The target is a DUF3718 domain-containing protein from Alteromonadales.

Target sequence: MKNILLALAITLLLSAYSAQSHAQNVALSLCEYVSVDDKSRLRSFLKTNKLKIRQIFDDVKCNGQNLVAFAGSNNAIKTGSLMLAKLPKATVEGLISTISSTELTAVAQKRING

Starting antibody Fv, numbered sequentially along each chain: VH: QVQLQQSGAELVKPGASVKLSCKASGYTFTEFDMYWVKQRPGQGLEWIGEIDPEDDETNFNEKFKSKATLTVDKSSSTAYMQLSSLTSEDSAVYYCTRGIFSDYWGQGTLVTVSA VL: DIQMTQSPASLSVSVGETVTITCRASENIYNKLAWYQQKQGKSPQLLVYAASRLGDGVPSRFSGSGSGTQYSLKINSLQSEDFGSYYCQHFSSLTVTFGGGTKLEIK

Backbone model:
């Protein structure tokens, strides 16, 4: 009984630790690819890790910004456009005021209207 | 592992067209854009354009917009570039390369336009 | 369009010397810059990406630096196999631009 409870607790702690490390590594990789506007590596990374932008978007910040706002700050139009195409229209409508790039704002507006 | 194998050298006459191929292996073809680059003998590198194999979207250097046509065949993992209305200015080595920060380049295809 | 001015156009140096090649952009390019080496008769090879990150398998004697409009490639302790041409490359959402190139010749 005592050894089984301890083993379960250790397993739960290790799982939580691993999940936190994976979430941090995912966020760092996404921020990196967006910062240099590497659309292909972003697309490959999401597919390889079986990630969907809409599922992780709210949990990822880059320098305190949402991923699309961060793309705008880095003039990262290719990665910003890829992400905007994958986000729900209501999510885009809620974040469009955070976009500093006029080109990326136009892409966001098209996403909302289309 | 990743390889880009380009088609062989071409000797063509002015006014003709040529279609160059770039066969990709060792990665998922639709995940990376394909870029095409021109290099005339003893000259620098010149970007022609790019194609996204997922949706066939292209972007071109304005200089080449009426010269080059880019296509892909997803079933064979092959990118193509057709050059039209060839002149001596089109005599060059043409490279394909994967993505914007890739160290995977094709071996190049020499095109010689000879009157 | 963004203009990329690469200098010098050619350079003749001895093995063991340190070389610096520069690339200037007409406006801020946000570190969207790479450096390539092309040996005679060969395809280009990536040296540095994102202005300062070393490509896989590239010797540590190569380094990239810079930000904004000014970027540099440095080669410490030049080796005989380093001769050839070097190109900077910038990209945007619509265009890709190569610098004019630097021909590095070994004395």
């Amino acid at each position: 009984m005592k050894n089984i409870l301890l083993a379960l607790a250790i397993t739960l702690l290790l799982s939580a630790y691993s999940a936190q490390s994976h979430a941090q590594n995912v966020a760092l990789s996404l921020c990196e690819y967006v910062s240099v506007d590497d659309k292909s590596r972003l697309r490959s990374f999401l597919k390889t890790n079986k990630l969907k932008i809409r599922q992780i978007f709210d949990d990822v910040k880059c320098n305190g910004q949402n991923l699309v706002a961060f793309a705008g700050s880095n003039n990262a139009i290719k990665t910003g456009s890829l992400m905007l195409a994958k986000l729900p229209k209501a999510t885009v409508e809620g974040l469009i005021s955070t976009i500093s790039s006029t080109e990326l704002t136009a892409v966001a507006q098209k996403r909302i209207n289309g | 592992q990743v390889q880009l194998q380009q088609s062989g050298a071409e000797l063509v006459k002015p006014g003709a067209s040529v279609k160059l191929s770039c066969k990709a292996s060792g990665y998922t073809f639709t995940e990376f854009d394909m870029y095409w680059v021109k290099q005339r003998p003893g000259q620098g590198l010149e970007w022609i354009g790019e194609i996204d194999p997922e949706d066939d979207e292209t972007n071109f250097n304005e200089k080449f917009k009426s010269k080059a046509t880019l296509t892909v065949d997803k079933s064979s993992s092959t990118a193509y570039m057709q050059l039209s209305s060839l002149t001596s200015e089109d005599s060059a080595v043409y490279y394909c390369t994967r993505g914007i920060f890739s160290d995977y380049w094709g071996q190049g295809t020499l095109v010689t336009v000879s009157a | 369009d963004i203009q990329m001015t690469q200098s010098p156009a050619s350079l003749s140096v001895s093995v063991g010397e340190t070389v610096t090649i520069t690339c200037r952009a007409s406006e801020n390019i946000y570190n969207k810059l790479a450096w390539y080496q092309q040996k005679q008769g060969k395809s280009p090879q990536l040296l540095v990406y994102a202005a300062s990150r070393l490509g896989d398998g590239v010797p540590s004697r190569f380094s990239g630096s810079g930000s904004g409009t000014q970027y540099s490639l440095k080669i410490n302790s030049l080796q005989s196999e380093d001769f050839g041409s070097y190109y900077c490359q910038h990209f945007s959402s619509l265009t890709v631009t190569f610098g004019g190139g630097t021909k590095l010749e070994i004395k």

Every structure and outcome here comes from prediction, with nothing measured in an experiment.

## Round 1: Three aromatic positions

Q: What happens when the starting design takes heavy-chain F32Y together with light-chain Y30R and F91E?

A: It ranks far worse, and the parent sequence, the best design so far, stays. In the parent, heavy-chain F32 rests against target S40 and S44, light-chain Y30 against target N74 and N75, and light-chain F91 against target D37. The variant cannot be placed reliably on the target. A glutamate beside D37 could be repelled, but no mutation can be singled out.

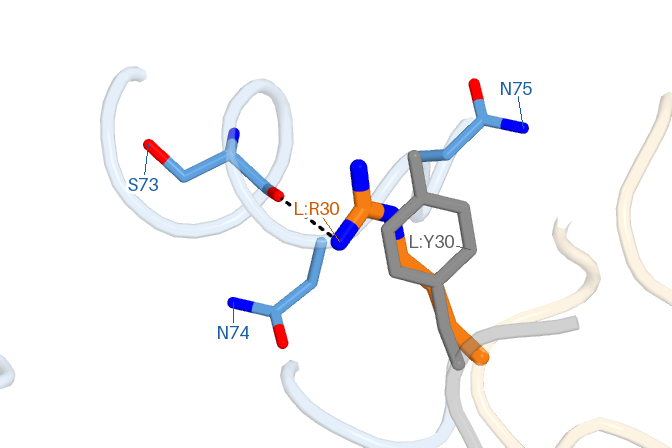
Light-chain Y30R is shown with target S73, N74 and N75, with the old side chain gray, the new one orange and target residues blue. Dashes in these pictures mark polar contacts in a single prediction; the discussion ignores those that don't recur across predictions.

## Round 2: Heavy-chain 99

Q: How does heavy-chain G99N, in CDR-H3, fare?

A: It is predicted to stabilize the complex and is carried forward. Glycine makes no lasting contact, whereas asparagine hydrogen-bonds to target D38 and S40 and packs against S40. Heavy-chain F32 also gains contact with target R41. A small amide, able to donate and accept hydrogen bonds, seems well suited to this polar spot where a target loop meets a helix.

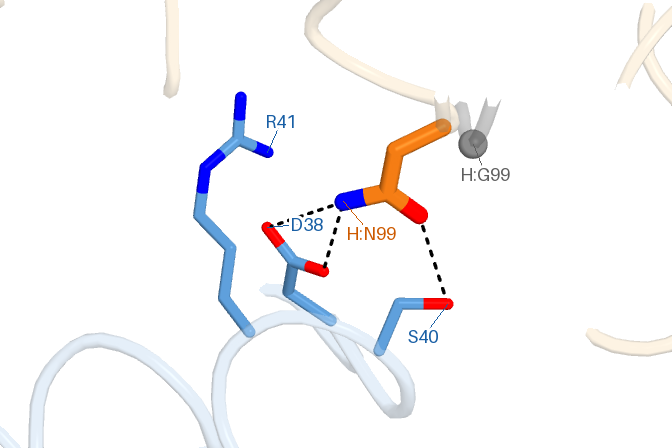
Heavy-chain G99N is shown with target D38, S40 and R41.

## Round 3: Heavy-chain 33 and 59

Q: What comes of pairing heavy-chain D33W in CDR-H1 with N59Y in CDR-H2?

A: The pair scores far below the parent sequence and is dropped. In the parent, heavy-chain D33 forms salt bridges with target K39 and R43 and a backbone hydrogen bond with S40, while heavy-chain N59 only grazes target K78. No dependable pose emerges for the variant. Either large ring might crowd the interface.

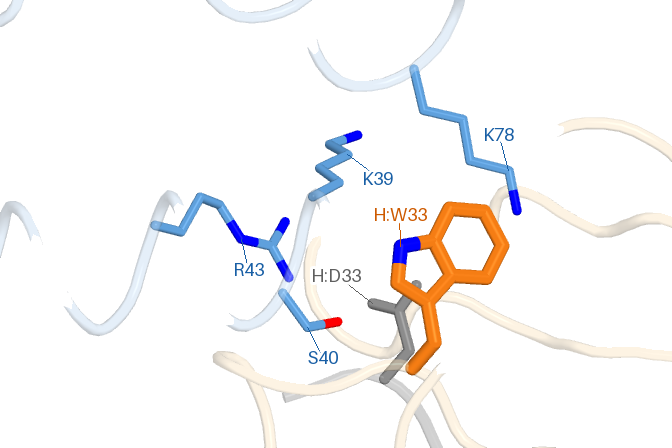
Heavy-chain D33W is shown with target K39, S40, R43 and K78.

## Round 4: Heavy-chain 99 and light-chain 30

Q: Where do heavy-chain N99Y and light-chain Y30Q leave the design?

A: Computed binding goes down sharply, so neither is kept. The mutations replace the amide bonded to target D38 and S40 and the ring lying against target N74 and N75. Tyrosine may be too large for the asparagine's place, but with both changed and the binding geometry uncertain, that remains a guess.

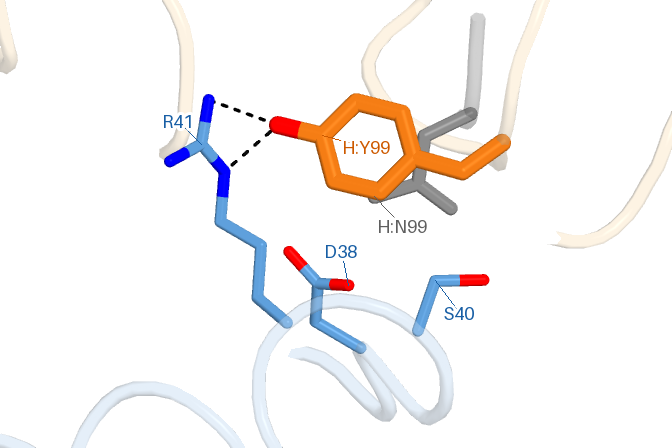
Heavy-chain N99Y is shown with target D38, S40 and R41.

## Round 5: Heavy-chain 33

Q: What does heavy-chain D33F do alone?

A: It ranks better and joins the parent sequence. The salt bridges to target K39 and R43 go, but the ring packs against target K39 and K78, and the backbone bond to S40 survives. Lysine has a long hydrocarbon stem, so a nonpolar partner can suit it. Heavy-chain D52 and E54 also remain to balance the positive charge.

Elsewhere, heavy-chain T30 gains a backbone hydrogen bond to target R43, and light-chain S93 gains one to target K78. Heavy-chain E31 trades packing for a salt bridge with target K47, while light-chain F91 loses contact with target D37.

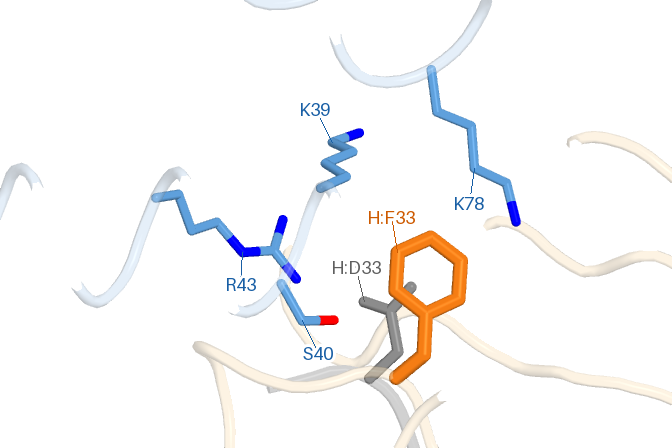
Heavy-chain D33F is shown with target K39, S40, R43 and K78.

## Round 6: Heavy-chain 52

Q: What is the effect of heavy-chain D52E, which lengthens an acid in CDR-H2?

A: It is expected to hurt, and aspartate stays. Glutamate keeps the salt bridges to target K39 and R43, but the backbone bonds from heavy-chain T30 to target R43 and from light-chain S93 to target K78 disappear. The extra carbon may nudge the partners out of their best alignment.

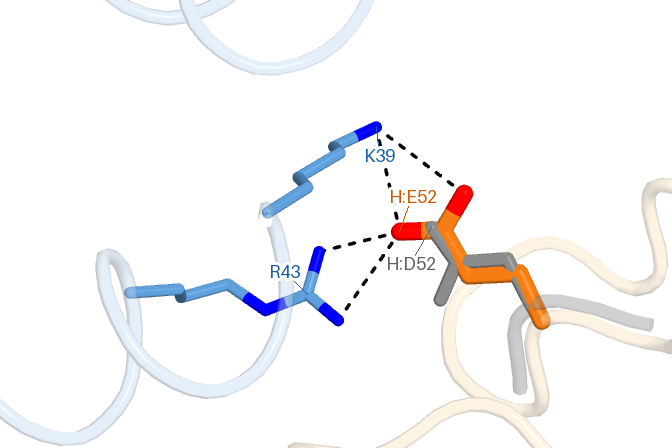
Heavy-chain D52E is shown with target K39 and R43.

## Round 7: Heavy-chain 31 and 102

Q: How do heavy-chain E31Y and S102N compare with the parent sequence?

A: They rank far worse and are discarded. In the parent, heavy-chain E31 lies along a target helix, with a backbone bond to R43, a hydrogen bond to S44 and a salt bridge to K47. Heavy-chain S102 just brushes target R41. The variant has no trustworthy pose, so contacts cannot reveal the cause.

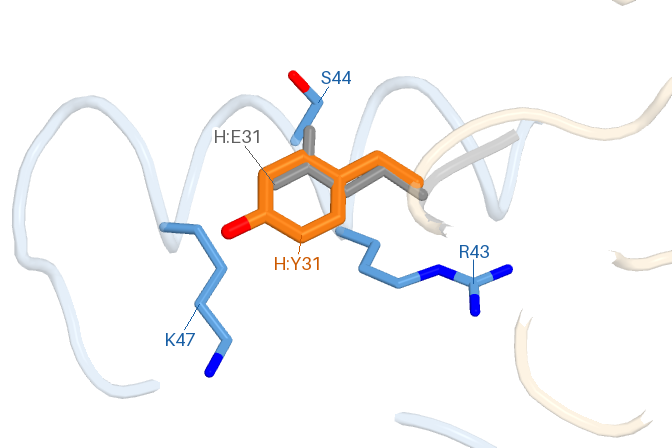
Heavy-chain E31Y is shown with target R43, S44 and K47.

## Round 8: Two histidines

Q: What follows from heavy-chain N59H plus light-chain S93H in CDR-L3?

A: Computed binding goes up, and both are carried forward. Light-chain H93 keeps the serine's packing and backbone bond with target K78, adds packing against I77 and E103, and hydrogen-bonds to E103. Histidine offers both a flat face and polar nitrogens, a plausible match for this mixed surface. Heavy-chain H59, like the asparagine, hardly meets target K78. The visible gains lie at H93, though neither mutation is tested alone.

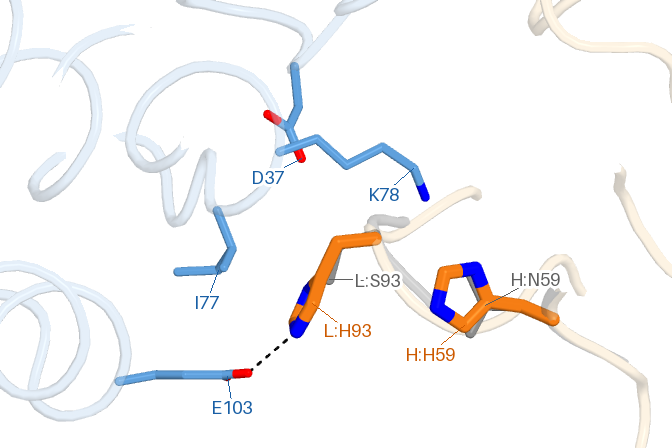
Light-chain S93H and heavy-chain N59H are shown with target D37, I77, K78 and E103.

## Round 9: Heavy-chain 101

Q: What does adding a hydroxyl through heavy-chain F101Y do?

A: The variant scores far below the parent sequence, which stands. Phenylalanine packs against target V36 and R41, but tyrosine ends up against target T48, with the antibody docked differently. The original site may lack room or a bonding partner for the hydroxyl.

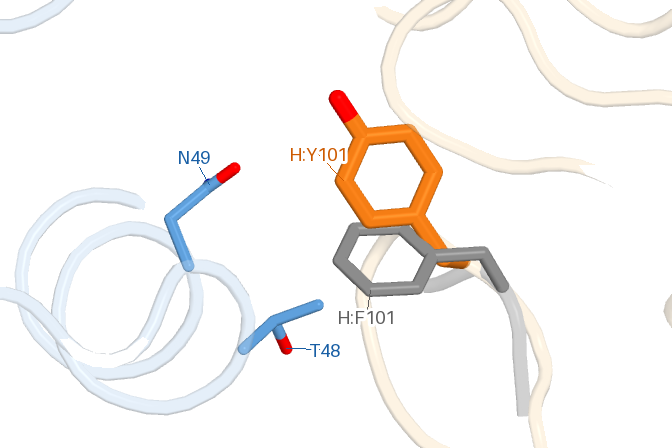
Heavy-chain F101Y is shown with target T48 and N49, with the old binder laid onto the new pose.

## Round 10: Heavy-chain 54

Q: How does the design respond to heavy-chain E54I in CDR-H2?

A: It ranks about level, and the parent sequence is retained. Isoleucine still packs against target R43 but cannot form the glutamate's salt bridge, and light-chain H93 loses its backbone bond to target K78. That salt bridge appears dispensable, perhaps because heavy-chain D52 also pairs with R43.

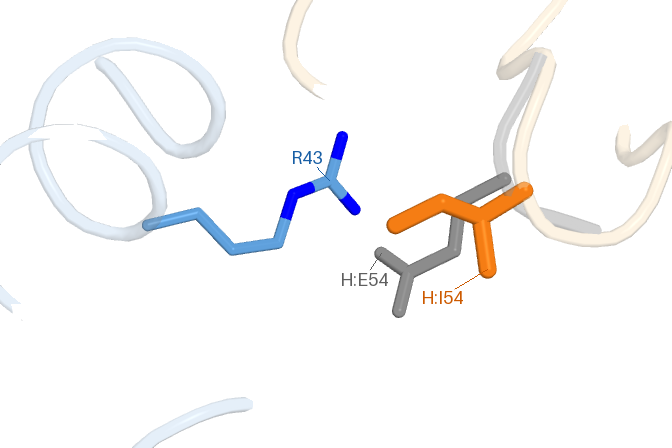
Heavy-chain E54I is shown with target R43.

## Round 11: Heavy-chain 32

Q: What happens when heavy-chain F32L exchanges a ring for a branched chain?

A: It is predicted to destabilize the complex greatly and is set aside. Phenylalanine covers target S40, R41 and S44, while leucine touches K47 instead. Neighboring heavy-chain F33 now packs against target S40 but loses its backbone bond there and its contact with K78. Light-chain H93 also loses its backbone bond to target K78. A flat ring at heavy-chain 32 probably helps seat the whole loop.

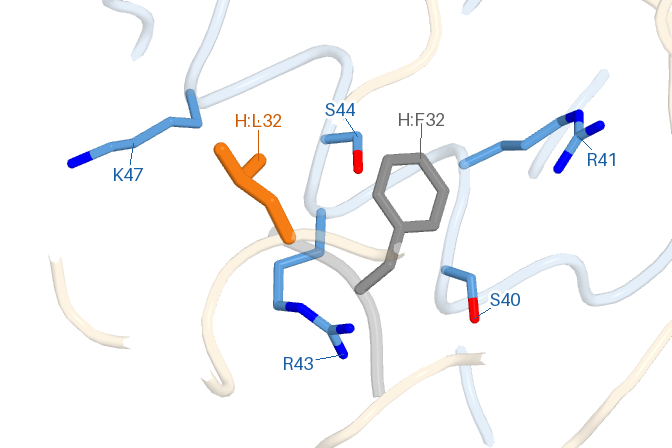
Heavy-chain F32L is shown with target S40, R41, R43, S44 and K47.

## Round 12: CDR-H1 and CDR-L1

Q: What do heavy-chain E31M and F32Y do alongside light-chain N31K?

A: Together they score above the parent sequence and become part of it. Heavy-chain M31 gives up the side-chain bonds to target S44 and K47, keeps the backbone bond to R43, and packs along all three. Its flexible, nonpolar chain plausibly suits the arginine and lysine stems.

Heavy-chain Y32 keeps a ring against target S40 and S44, loses contact with R41 and adds a hydrogen bond to S44. Neither residue at light-chain 31 makes steady contact, and light-chain H93 loses its backbone bond to target K78. The credit cannot be divided, but F32Y, also present in round 1, is evidently acceptable in this setting.

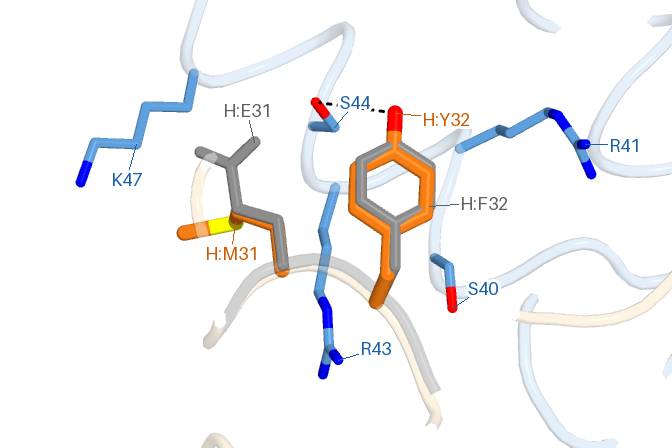
Heavy-chain E31M and F32Y are shown with target S40, R41, R43, S44 and K47.

## Round 13: Heavy-chain 31 and 33, light-chain 30

Q: How do heavy-chain M31W and F33Y fare with light-chain Y30Q?

A: The combination is expected to hurt and is not adopted. Heavy-chain W31 keeps the backbone bond to target R43 and packs against S44 and K47, but no longer against R43. Heavy-chain T30 loses its backbone bond to that arginine. Heavy-chain Y33 retains its contacts and adds a hydrogen bond to target K39. Light-chain Q30 bonds to the backbone of target S73 and still touches N74, but leaves N75. The new hydrogen bonds apparently fail to offset the losses.

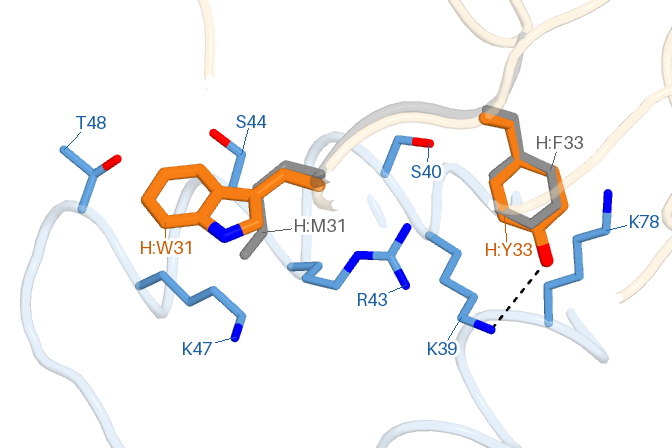
Heavy-chain M31W and F33Y are shown with target K39, S40, R43, S44, K47, T48 and K78.

## Round 14: Light-chain 32

Q: What is the result of light-chain K32V in CDR-L1?

A: Computed binding goes down steeply, so lysine stays. In the parent, it packs against target V36 and hydrogen-bonds to the backbone of N74 and N75. Valine has neither the reach nor the amino group for this, which may explain why the variant finds no convincing pose.

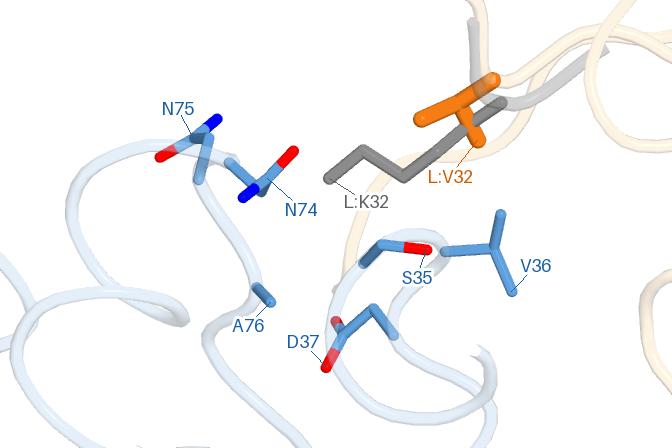
Light-chain K32V is shown with target S35, V36, D37, N74, N75 and A76, with the variant laid onto the earlier design's pose.

## Round 15: Heavy-chain 33, light-chain 49 and 92

Q: What about heavy-chain F33I with light-chain Y49A and S92D?

A: The ranking barely moves, and the parent sequence remains. Heavy-chain I33 keeps the backbone bond to target S40 and packing against K78, though not K39. Light-chain Y49A, in the framework, removes a faint contact with target E32, and light-chain 92 only skims target K78 either way. Heavy-chain 33 seems not to require a ring, although opposing effects could cancel.

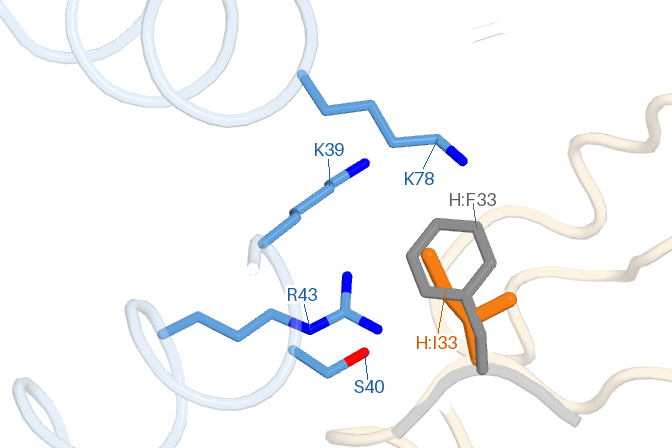
Heavy-chain F33I is shown with target K39, S40, R43 and K78.

## Round 16: Two basic residues

Q: Where do light-chain K32Q and R53H place the design?

A: It ranks far worse, and both are dropped. The parent's light-chain K32 bonds to the backbone of target N74 and N75, and its R53, in CDR-L2, forms a salt bridge with target E32. Both replacements are shorter and largely uncharged, and the variant's placement is unreliable. The result echoes round 14, though either mutation could be responsible.

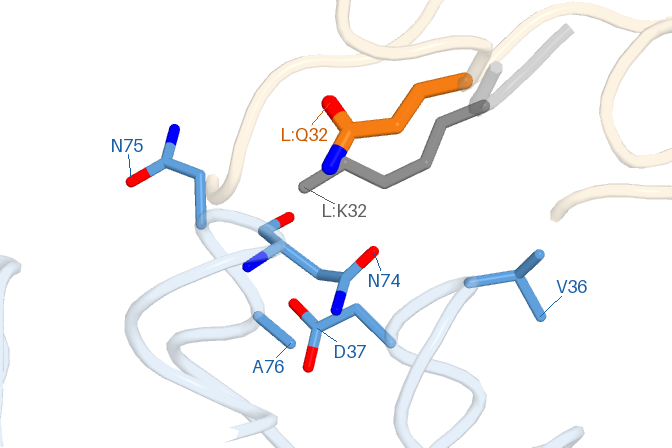
Light-chain K32Q is shown with target V36, D37, N74, N75 and A76, with the variant laid onto the earlier design's pose.

## What the predictions favor

The best design comes from round 12. It carries heavy-chain E31M, F32Y, D33F, N59H and G99N with light-chain N31K and S93H, ranks far better than the start, and has a confidently predicted interface.

Final sequence: VH: QVQLQQSGAELVKPGASVKLSCKASGYTFTMYFMYWVKQRPGQGLEWIGEIDPEDDETHFNEKFKSKATLTVDKSSSTAYMQLSSLTSEDSAVYYCTRNIFSDYWGQGTLVTVSA VL: DIQMTQSPASLSVSVGETVTITCRASENIYKKLAWYQQKQGKSPQLLVYAASRLGDGVPSRFSGSGSGTQYSLKINSLQSEDFGSYYCQHFSHLTVTFGGGTKLEIK

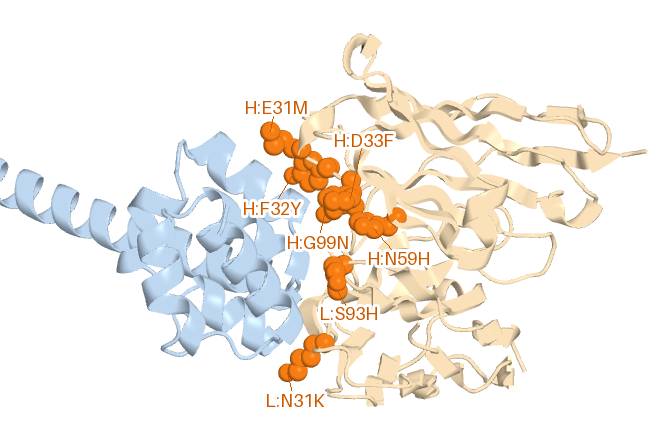
The whole final complex is shown with the target pale blue, the binder pale orange and side chains that differ from the start as orange spheres.

Along the target helix from K39 to K47, the predictions favor packing backed by a few well-placed polar groups. On the heavy chain, that means methionine at 31, an aromatic ring at 32, and a nonpolar side chain such as phenylalanine at 33, against target K39 and K78. They also favor a short acid at heavy-chain 52 for target K39 and R43, asparagine at 99 for target D38 and S40, and phenylalanine at 101 for target V36. Heavy-chain E50 pairs with target K78 but is never varied.

On the light chain, the favored design has lysine at 32 and tyrosine at 30 for target N74 and N75, arginine at 53 for target E32, phenylalanine at 91 for target V36, and histidine at 93 for target I77, K78 and E103. Only the lysine is tested alone.

The clearest mutations to avoid are heavy-chain F32L, F101Y and, less severely, D52E, along with light-chain K32V. Overall, the predictions favor side chains that fit closely, and a salt bridge can be given up where good packing takes its place.